Nanobody variants against nitrogen regulatory protein P-II

The target is nitrogen regulatory protein P-II from Rhodospirillaceae: MLTHTVKKVEMFIEKPQLKQVVQLIQECGAKRYTVIPTLEGRGLDGAWQDDMPVDAQHMVQVVVLTRPKKAEALLEGLAPILESWPGVVCVSDIQVIRLERF

The starting nanobody, numbered sequentially rather than by an antibody scheme: QVQLQESGGGLVQPGGSLRLSCAASGFNFKVRNMYWVRQAPEKGLEWVSTINAFSDEIYYKDSVKGRFTVSRDNAKNTLYLQMNSLKPEDAAQYYCAKLKAGTSTNIEENLGNIYRGQGTQVTVSS

Computed backbone of the complex, before any changes:
């Protein structure tokens, strides 16, 4: 079975930042994304759990699988957002089966 | 500070052509969707065209398809609209636009959530 290399961009962000991130994903041409709720975690700014009453402290994971050029544009657009938020973005190479879907 | 400045409008006869330009600054132009919108005196803002960061997703209002061509030069932070076969109904103030942060990319539902310049007037005389 043939596979093809594309990028996986993973973000861990606070829920209030989601609309800006989704807008950027769509505008850079990577229209497909997945938002994954998190149960709990710990970052440099402290811990969180999904049962906290303040949604601004809840972290979500956002996953984008896209071609390298669009991933670069997404990361460049995220740069100003990353200056002011407690979160992380990481990028990895992945193998996909059907390249035309990316 | 987002800044958009349109130019290239003028007076033309029906069937004539104009090329609009928009100089952009204060944001990362090359990674953002850009839009042309227009406003005629008796109408509100109307979407005209959309172009994405890589110019590989381009959309037009049905009434301008085949006559208008949007393009961009990301090295110059400039958006263009080539208008051919102009009709009296195309007469309007034309604006280049970008969506405000956190706004859905469905521009027609979000014409109230845009940055735009002061616009450039297109007049089509009979």
């Amino acid at each position: 079975m043939l596979t093809h290399t594309v990028k996986k961009v993973e973000m861990f962000i606070e829920k209030p930042q989601l609309k800006q991130v989704v807008q950027l994903i769509q505008e850079c041409g990577a229209k497909r994304y997945t938002v994954i709720p998190t149960l709990e975690g710990r970052g440099l700014d402290g811990a969180w759990q999904d049962d906290m009453p303040v949604d601004a402290q809840h972290m979500v994971q956002v996953v984008v699988l896209t071609r390298p050029k669009k991933a670069e544009a997404l990361l460049e657009g995220l740069a100003p957002i990353l200056e002011s938020w407690p979160g992380v973005v990481c990028v990895s190479d992945i193998q996909v089966i059907r390249l035309e879907r990316f | 500070q987002v800044q958009l400045q349109e130019s290239g409008g003028g007076l033309v006869q029906p069937g004539g052509s104009l090329r609009l330009s928009c100089a952009a600054s204060g944001f990362n132009f090359k990674v953002r969707n850009m839009y042309w919108v227009r406003q005629a005196p008796e109408k509100g803002l109307e979407w005209v065209s959309t172009i994405n960061a890589f110019s590989d997703e381009i959309y037009y209002k049905d009434s301008v398809k085949g006559r208008f061509t949007v393009s961009r030069d990301n090295a110059k932070n400039t958006l263009y609209l080539q208008m051919n076969s102009l009709k009296p109904e195309d007469a309007a103030q034309y604006y280049c636009a970008k969506l405000k942060a956190g706004t859905s990319t469905n521009i027609e539902e979000n014409l109230g959530n845009i940055y735009r310049g002061q616009g450039t007037q297109v007049t089509v005389s009979s």

Every structure and binding outcome here is a computer prediction, not a measurement.

Step 1. The edit Leu99Lys puts a positive charge in the binder's CDR3 loop, where leucine only grazes Gln23 and Glu27 on a target helix. The variant is predicted to bind worse, so the starting design remains the current lead. No reliable binding arrangement emerges. Although the nearby glutamate offers an opposite charge, lysine may be poorly placed to pair with it.

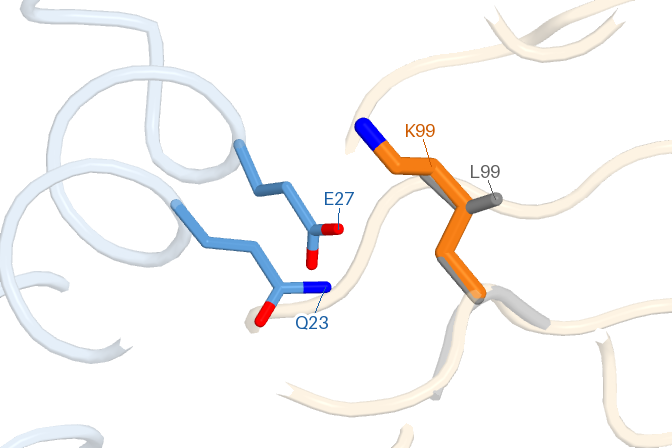
Leu99Lys is overlaid on the earlier pose near target Gln23 and Glu27, with the old side chain gray, the new one orange and target residues blue. Each close-up shows one of several predicted models, with close polar atoms joined by dashes; the text goes by what most predictions agree on, which may be fewer bonds.

Step 2. Arg32Lys exchanges one positive residue for another in CDR1, where arginine forms a salt bridge with target Glu27. This edit is expected to hurt and is dropped. The variant cannot be placed with confidence. Perhaps the bridge needs arginine's longer reach and its broad guanidinium group, which can donate several hydrogen bonds.

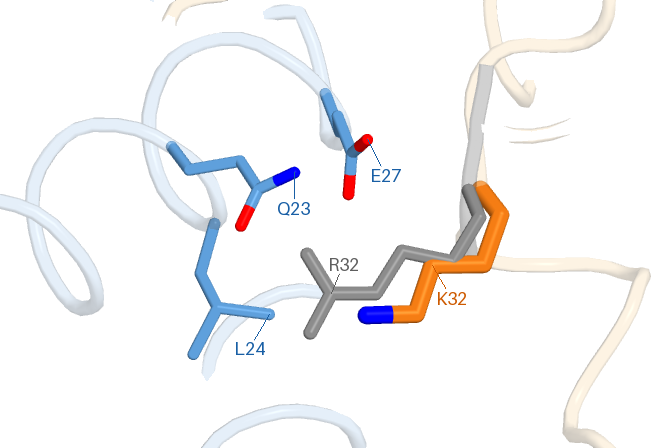
Arg32Lys is shown beside target Gln23, Leu24 and Glu27.

Step 3. Val31Phe/Thr103Phe/Thr105Gly alters two binder loops. In CDR1, Val31 rests against Ala73 and Glu76 on a second target helix. In CDR3, Thr103 brushes target Gln23, while Thr105 lies against target Gln26 and hydrogen-bonds to it. The combination is predicted to bind more weakly and is set aside. Its contacts are uncertain, and crowding by either ring or loss of the Thr105 hydroxyl could be responsible.

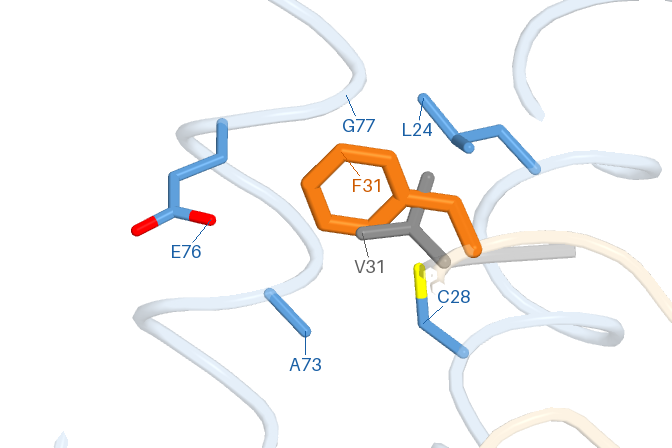
Val31Phe is shown among target Leu24, Cys28, Ala73, Glu76 and Gly77.

Step 4. Lys30Val replaces a CDR1 lysine that makes a salt bridge with target Glu76. Predicted binding is worse, and lysine stays. The variant has no dependable pose, so it is unclear whether the cost comes from losing the charge pair or from introducing a branched, hydrophobic side chain.

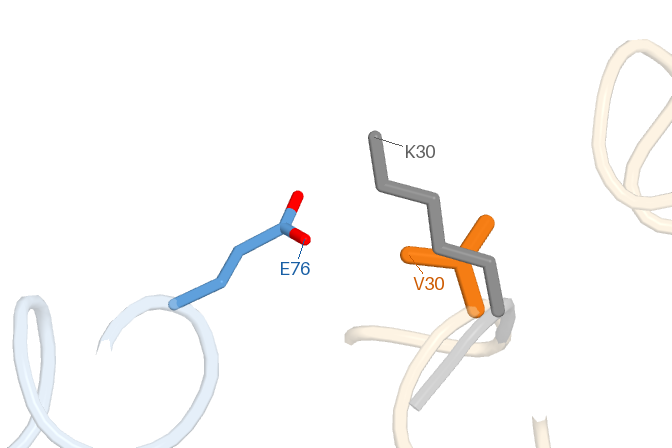
Lys30Val is shown next to target Glu76.

Step 5. Asn28Thr changes a CDR1 residue at the rim of the site, in light contact with target Glu76. The variant is predicted to bind better and becomes the current lead. Thr28 only skims target Glu76 and Pro80, while binder Val31 stops packing against Glu76 and binder Thr105 against target Gln26. These contacts do not explain the gain, which might come from an effect on loop shape.

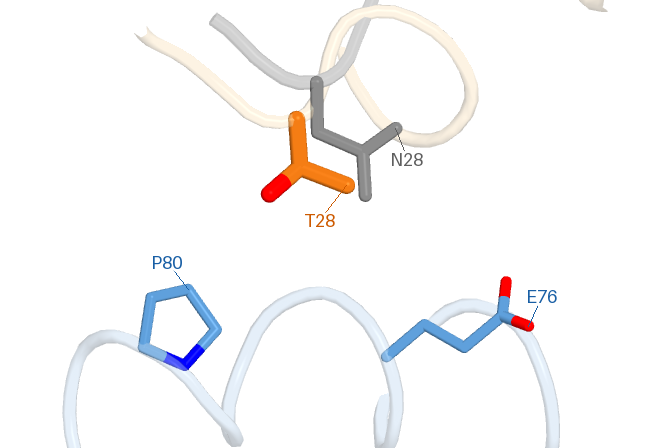
Asn28Thr is shown with target Glu76 and Pro80.

Step 6. Asn33Asp/Leu99Tyr/Thr103Val edits residues facing the first target helix. Binder Asn33, in CDR1, leans on target Glu27. In CDR3, Leu99 grazes target Gln23 and Glu27, and the Thr103 backbone now hydrogen-bonds to Gln23. This variant is predicted to bind far worse than the current lead and is discarded. No trustworthy pose results. Repulsion between the new aspartate and Glu27 is plausible, but cannot be separated from the other edits.

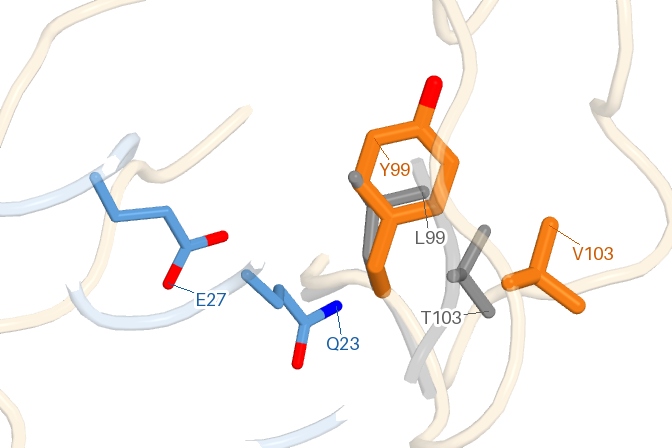
Thr103Val and Leu99Tyr are overlaid on the earlier pose beside target Gln23 and Glu27.

Step 7. Val31Tyr puts an aromatic ring where the binder's valine sits against target Ala73. The edit is expected to hurt greatly, so valine is kept. The modelled complex is too uncertain to give contacts. Together with the phenylalanine in step 3, this suggests limited room between the target helices.

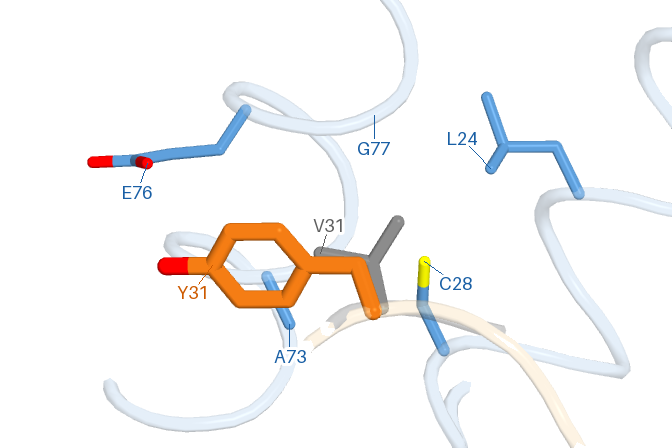
Val31Tyr is shown among target Leu24, Cys28, Ala73, Glu76 and Gly77.

Step 8. Ala101Val enlarges a CDR3 residue that lies against target Gln20. The variant is predicted to bind more weakly and is not carried forward. Valine still meets Gln20, and binder Thr105 regains its packing with target Gln26, so the contacts offer no clear cause. Branching close to the backbone may suit this part of the loop poorly.

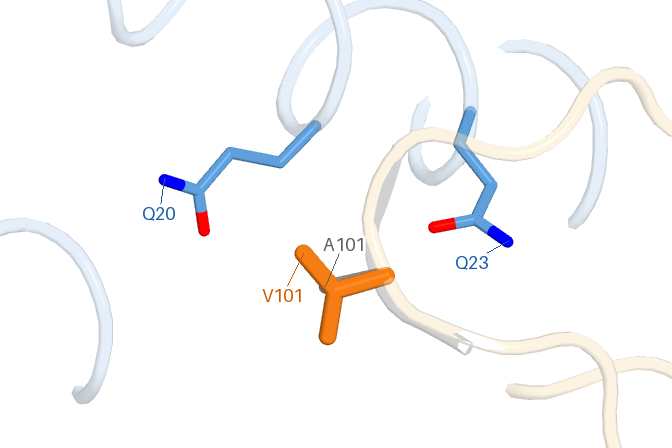
Ala101Val is shown near target Gln20 and Gln23.

Step 9. Asn33Met replaces the short polar CDR1 side chain resting on target Glu27 with a longer, nonpolar one. With this edit the binder is predicted to bind more tightly, and it becomes the current lead, retaining Thr28. Met33 keeps the Glu27 contact. In CDR2, Ala53 gains a backbone-to-backbone hydrogen bond with Glu27, and Asp56 recovers the salt bridge to target Lys70 seen in the starting design. Flexible methionine may fit along the glutamate's nonpolar stem and let the neighbouring loop settle.

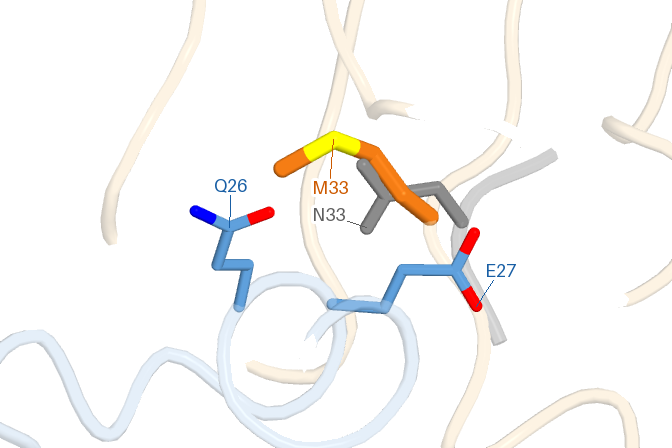
Asn33Met is shown beside target Gln26 and Glu27.

Step 10. Asn52Tyr/Ala101Val/Gly102Asp spans CDR2 and CDR3. Binder Asn52 lightly touches target Glu27 and Gly29, Ala101 rests on target Gln20, and the Gly102 backbone hydrogen-bonds to target Gln23. Together the edits are expected to hurt, and none is kept. Tyr52 packs against Gly29 and Lys31 in a target loop and both CDR3 contacts persist, but the bond from binder Ala53 to Glu27 disappears. That loss may contribute, as may Val101, which is unfavourable alone in step 8.

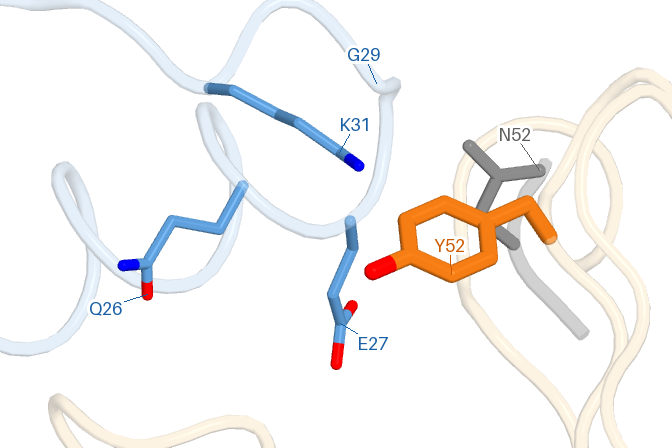
Asn52Tyr is shown with target Gln26, Glu27, Gly29 and Lys31.

Step 11. Asn52Lys changes only that CDR2 asparagine, with its glancing contacts to target Glu27 and Gly29. The prediction is for weaker binding, so the current lead stands. Lysine brushes target Gln26, Glu27 and Gly29 without forming a salt bridge, and binder Ala53 again loses its backbone bond. Since tyrosine accompanies the same loss, a large residue here may push CDR2 out of position.

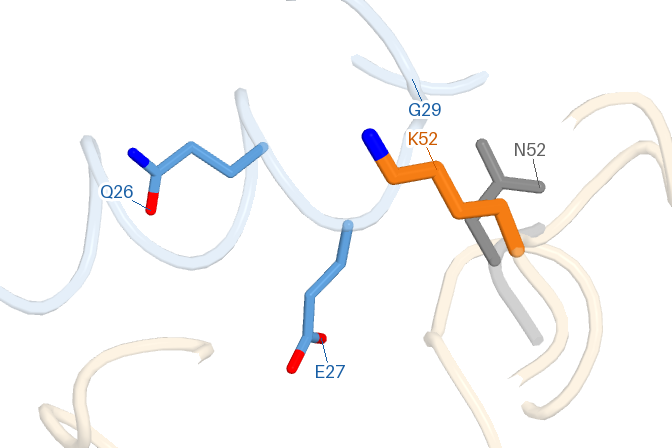
Asn52Lys is shown near target Gln26, Glu27 and Gly29.

Step 12. Lys30Gly removes the CDR1 side chain that pairs with target Glu76. Predicted binding is about the same, and the current lead keeps its lysine. Glycine makes no lasting target contact, while binder Val31 picks up packing against Glu76. The salt bridge thus looks dispensable in this background, and the setback in step 4 may owe more to valine than to the missing charge.

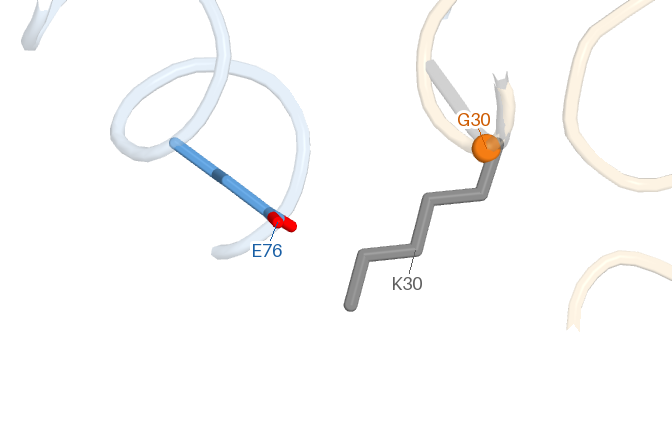
Lys30Gly is shown next to target Glu76.

Step 13. Glu57Tyr swaps an acidic CDR2 residue, which in the current lead just skims target Gly29 and Lys31, for an aromatic one. The variant is predicted to bind far more weakly and is dropped. It finds no convincing position on the target. Such light contacts hardly explain so large a loss, though the negative charge may complement target Lys31 and Lys70, or the ring may not fit.

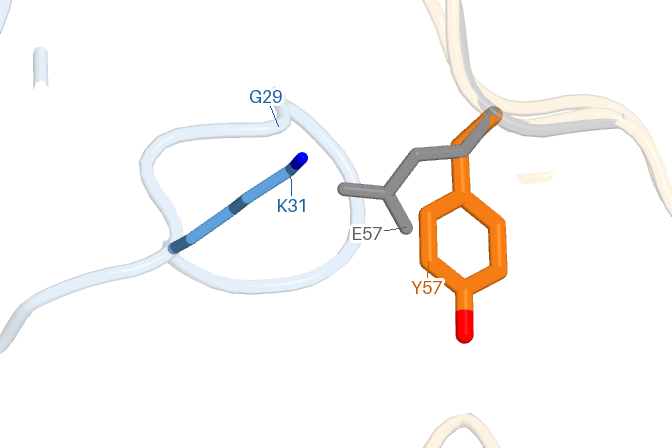
Glu57Tyr is overlaid on the earlier pose beside target Gly29 and Lys31.

Step 14. Met33Arg/Glu57Asp/Gly102Gln alters all three binding loops. Binder Met33 rests on target Glu27, Glu57 grazes target Gly29 and Lys31, and Gly102 bonds through its backbone to target Gln23. The set is expected to hurt badly and is left behind. With no reliable structure, the cause stays open: arginine adds charge at a packing contact, aspartate shortens the acid's reach, and glutamine adds bulk where there was no side chain.

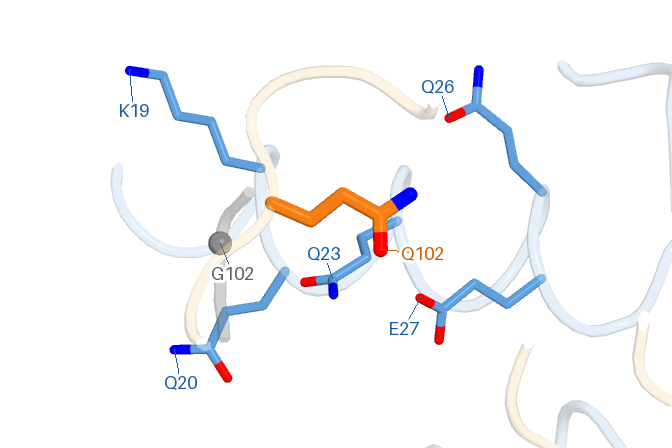
Gly102Gln is overlaid on the earlier pose near target Lys19, Gln20, Gln23, Gln26 and Glu27.

Step 15. Ala101His places an imidazole ring where the CDR3 alanine meets target Gln20. This variant is predicted to bind much worse, and alanine remains. Its placement is unresolved. Taken with the valine in step 8, the outcome suggests that branched or bulky groups projecting from this position are hard to accommodate.

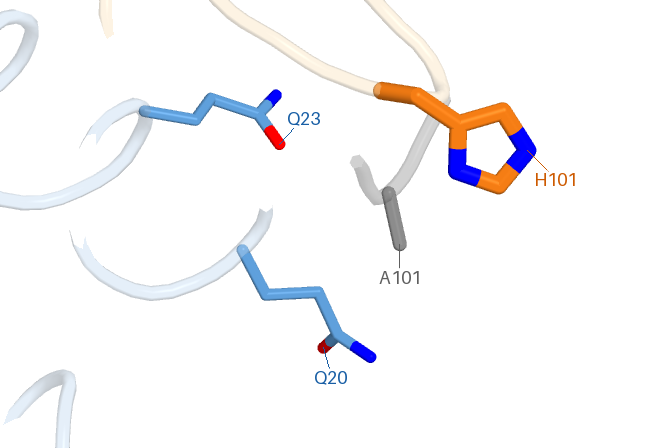
Ala101His is overlaid on the earlier pose beside target Gln20 and Gln23.

Step 16. Val31Asp introduces a negative charge where the CDR1 valine now nestles against target Leu24 and Ala73. Far weaker binding is predicted, so the edit is not kept. No credible pose is found. Aspartate is close to valine in size, which points to chemistry: it would probably shed water against a nonpolar patch while lying near the like charge of target Glu76.

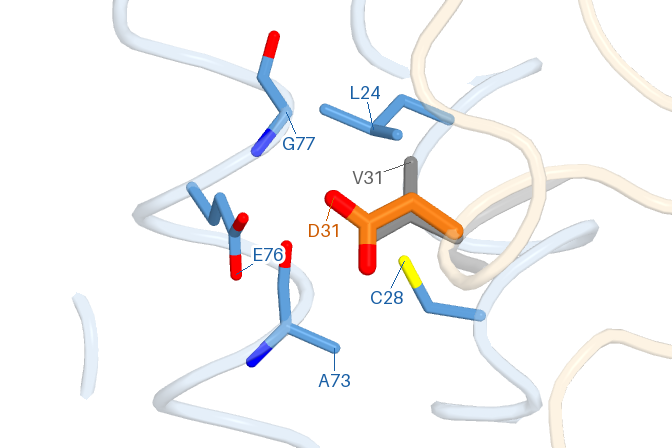
Val31Asp is overlaid on the earlier pose among target Leu24, Cys28, Ala73, Glu76 and Gly77.

Step 17. Ala53Pro/Phe54Ser/Ala101Pro adds two prolines and removes an aromatic ring. In CDR2, Ala53 shares a backbone hydrogen bond with target Glu27, and Phe54 covers target Lys69, Lys70 and Ala73. In CDR3, Ala101 touches target Gln20. The variant is predicted to bind better, and all three edits enter the current lead. Pro53 lacks the backbone bond but packs against target Glu27, Cys28 and Ala73. Ser54 keeps the Lys69 contact, and Pro101 only grazes target Gln23. Binder Val31 shifts from target Leu24 and Ala73 to Glu76 and Gly77, binder Asn52 gains a hydrogen bond to the Cys28 backbone, and binder Asp56 loses its salt bridge with Lys70. The prolines may stiffen the loops in a useful shape, though this step alone cannot assign credit.

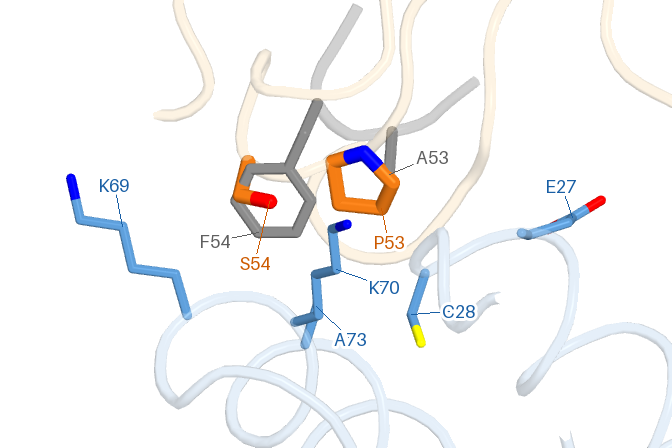
Phe54Ser and Ala53Pro are shown with target Glu27, Cys28, Lys69, Lys70 and Ala73.

Step 18. Pro53Ala restores alanine where the CDR2 proline contacts target Glu27, Cys28 and Ala73, leaving binder Ser54 and Pro101 in place. The reversal is expected to hurt, so proline stays. Alanine scarcely reaches Glu27 and Ala73, although binder Val31 regains contact with target Leu24. This isolates a contribution from Pro53, probably because its ring spans the two helices or steadies the loop.

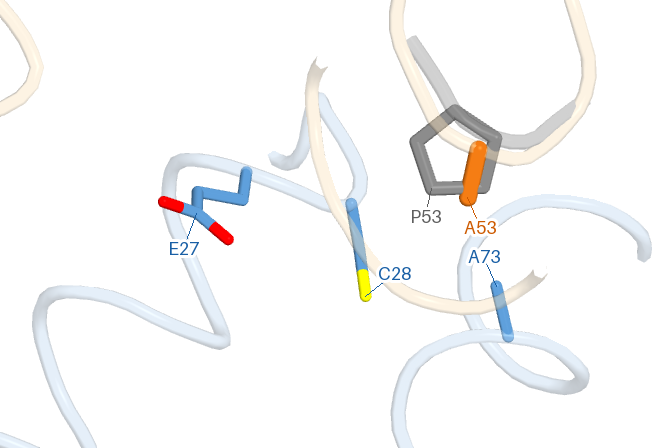
Pro53Ala is shown beside target Glu27, Cys28 and Ala73.

Step 19. Met33Ala trims the CDR1 side chain lying on target Glu27 to a methyl group. The variant is predicted to bind more weakly, and methionine is retained. The binder adopts a different pose, with Ala33 against target Pro16 and Gln17 and its backbone hydrogen-bonded to Gln17. Methionine's length may help hold the binder at the Glu27 site.

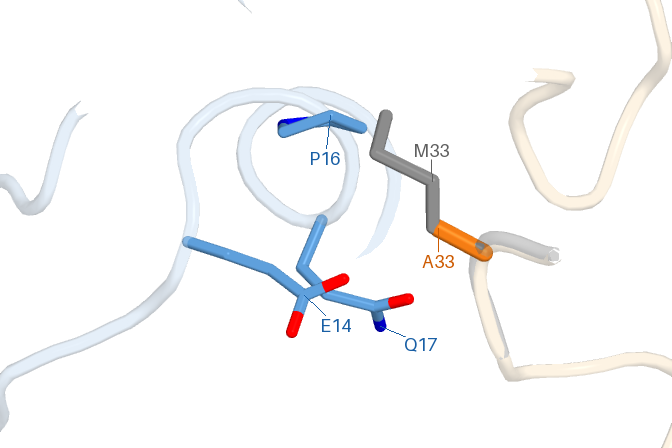
Met33Ala is shown near target Glu14, Pro16 and Gln17, with the old binder overlaid on the new pose.

The best design overall comes from step 17 and carries Asn28Thr/Asn33Met/Ala53Pro/Phe54Ser/Ala101Pro. It is predicted to bind far better than the starting nanobody, with moderate confidence in the modelled interface.

Its sequence is: QVQLQESGGGLVQPGGSLRLSCAASGFTFKVRMMYWVRQAPEKGLEWVSTINPSSDEIYYKDSVKGRFTVSRDNAKNTLYLQMNSLKPEDAAQYYCAKLKPGTSTNIEENLGNIYRGQGTQVTVSS

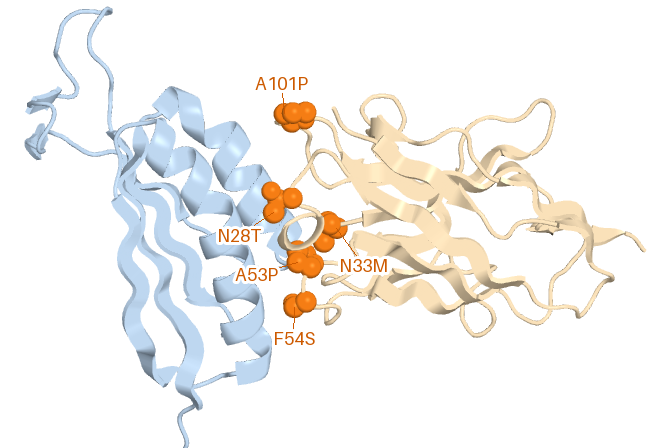
The whole final complex shows the target in pale blue and the binder in pale orange, with side chains that differ from the start as orange spheres.

The predictions favour a binder that spans two target helices and centres on target Glu27. Around that residue they favour arginine at binder position 32 for a salt bridge, a long, flexible, nonpolar methionine at 33, and proline at 53 reaching across to target Ala73. A compact asparagine at binder position 52 bonds to the backbone of target Cys28. Along the second helix, they favour a small hydrophobic residue at binder position 31 and glutamate at 57, which pairs with target Lys70 in the final model. CDR3 holds target Gln23 through the backbones of residues 100, 102 and 103, with Thr105 against target Gln26 and Glu27. Binder Thr28 is favoured without an evident structural reason, Ser54 and Pro101 are never tested alone, and the Lys30 salt bridge appears optional.

On the binder, the predictions argue against aromatic or acidic residues at 31, lysine at 32, 52 or 99, alanine at 33 or 53, valine at 30, tyrosine at 57, and valine or histidine at 101. Overall, they favour close fit against the helices over added bulk or charge.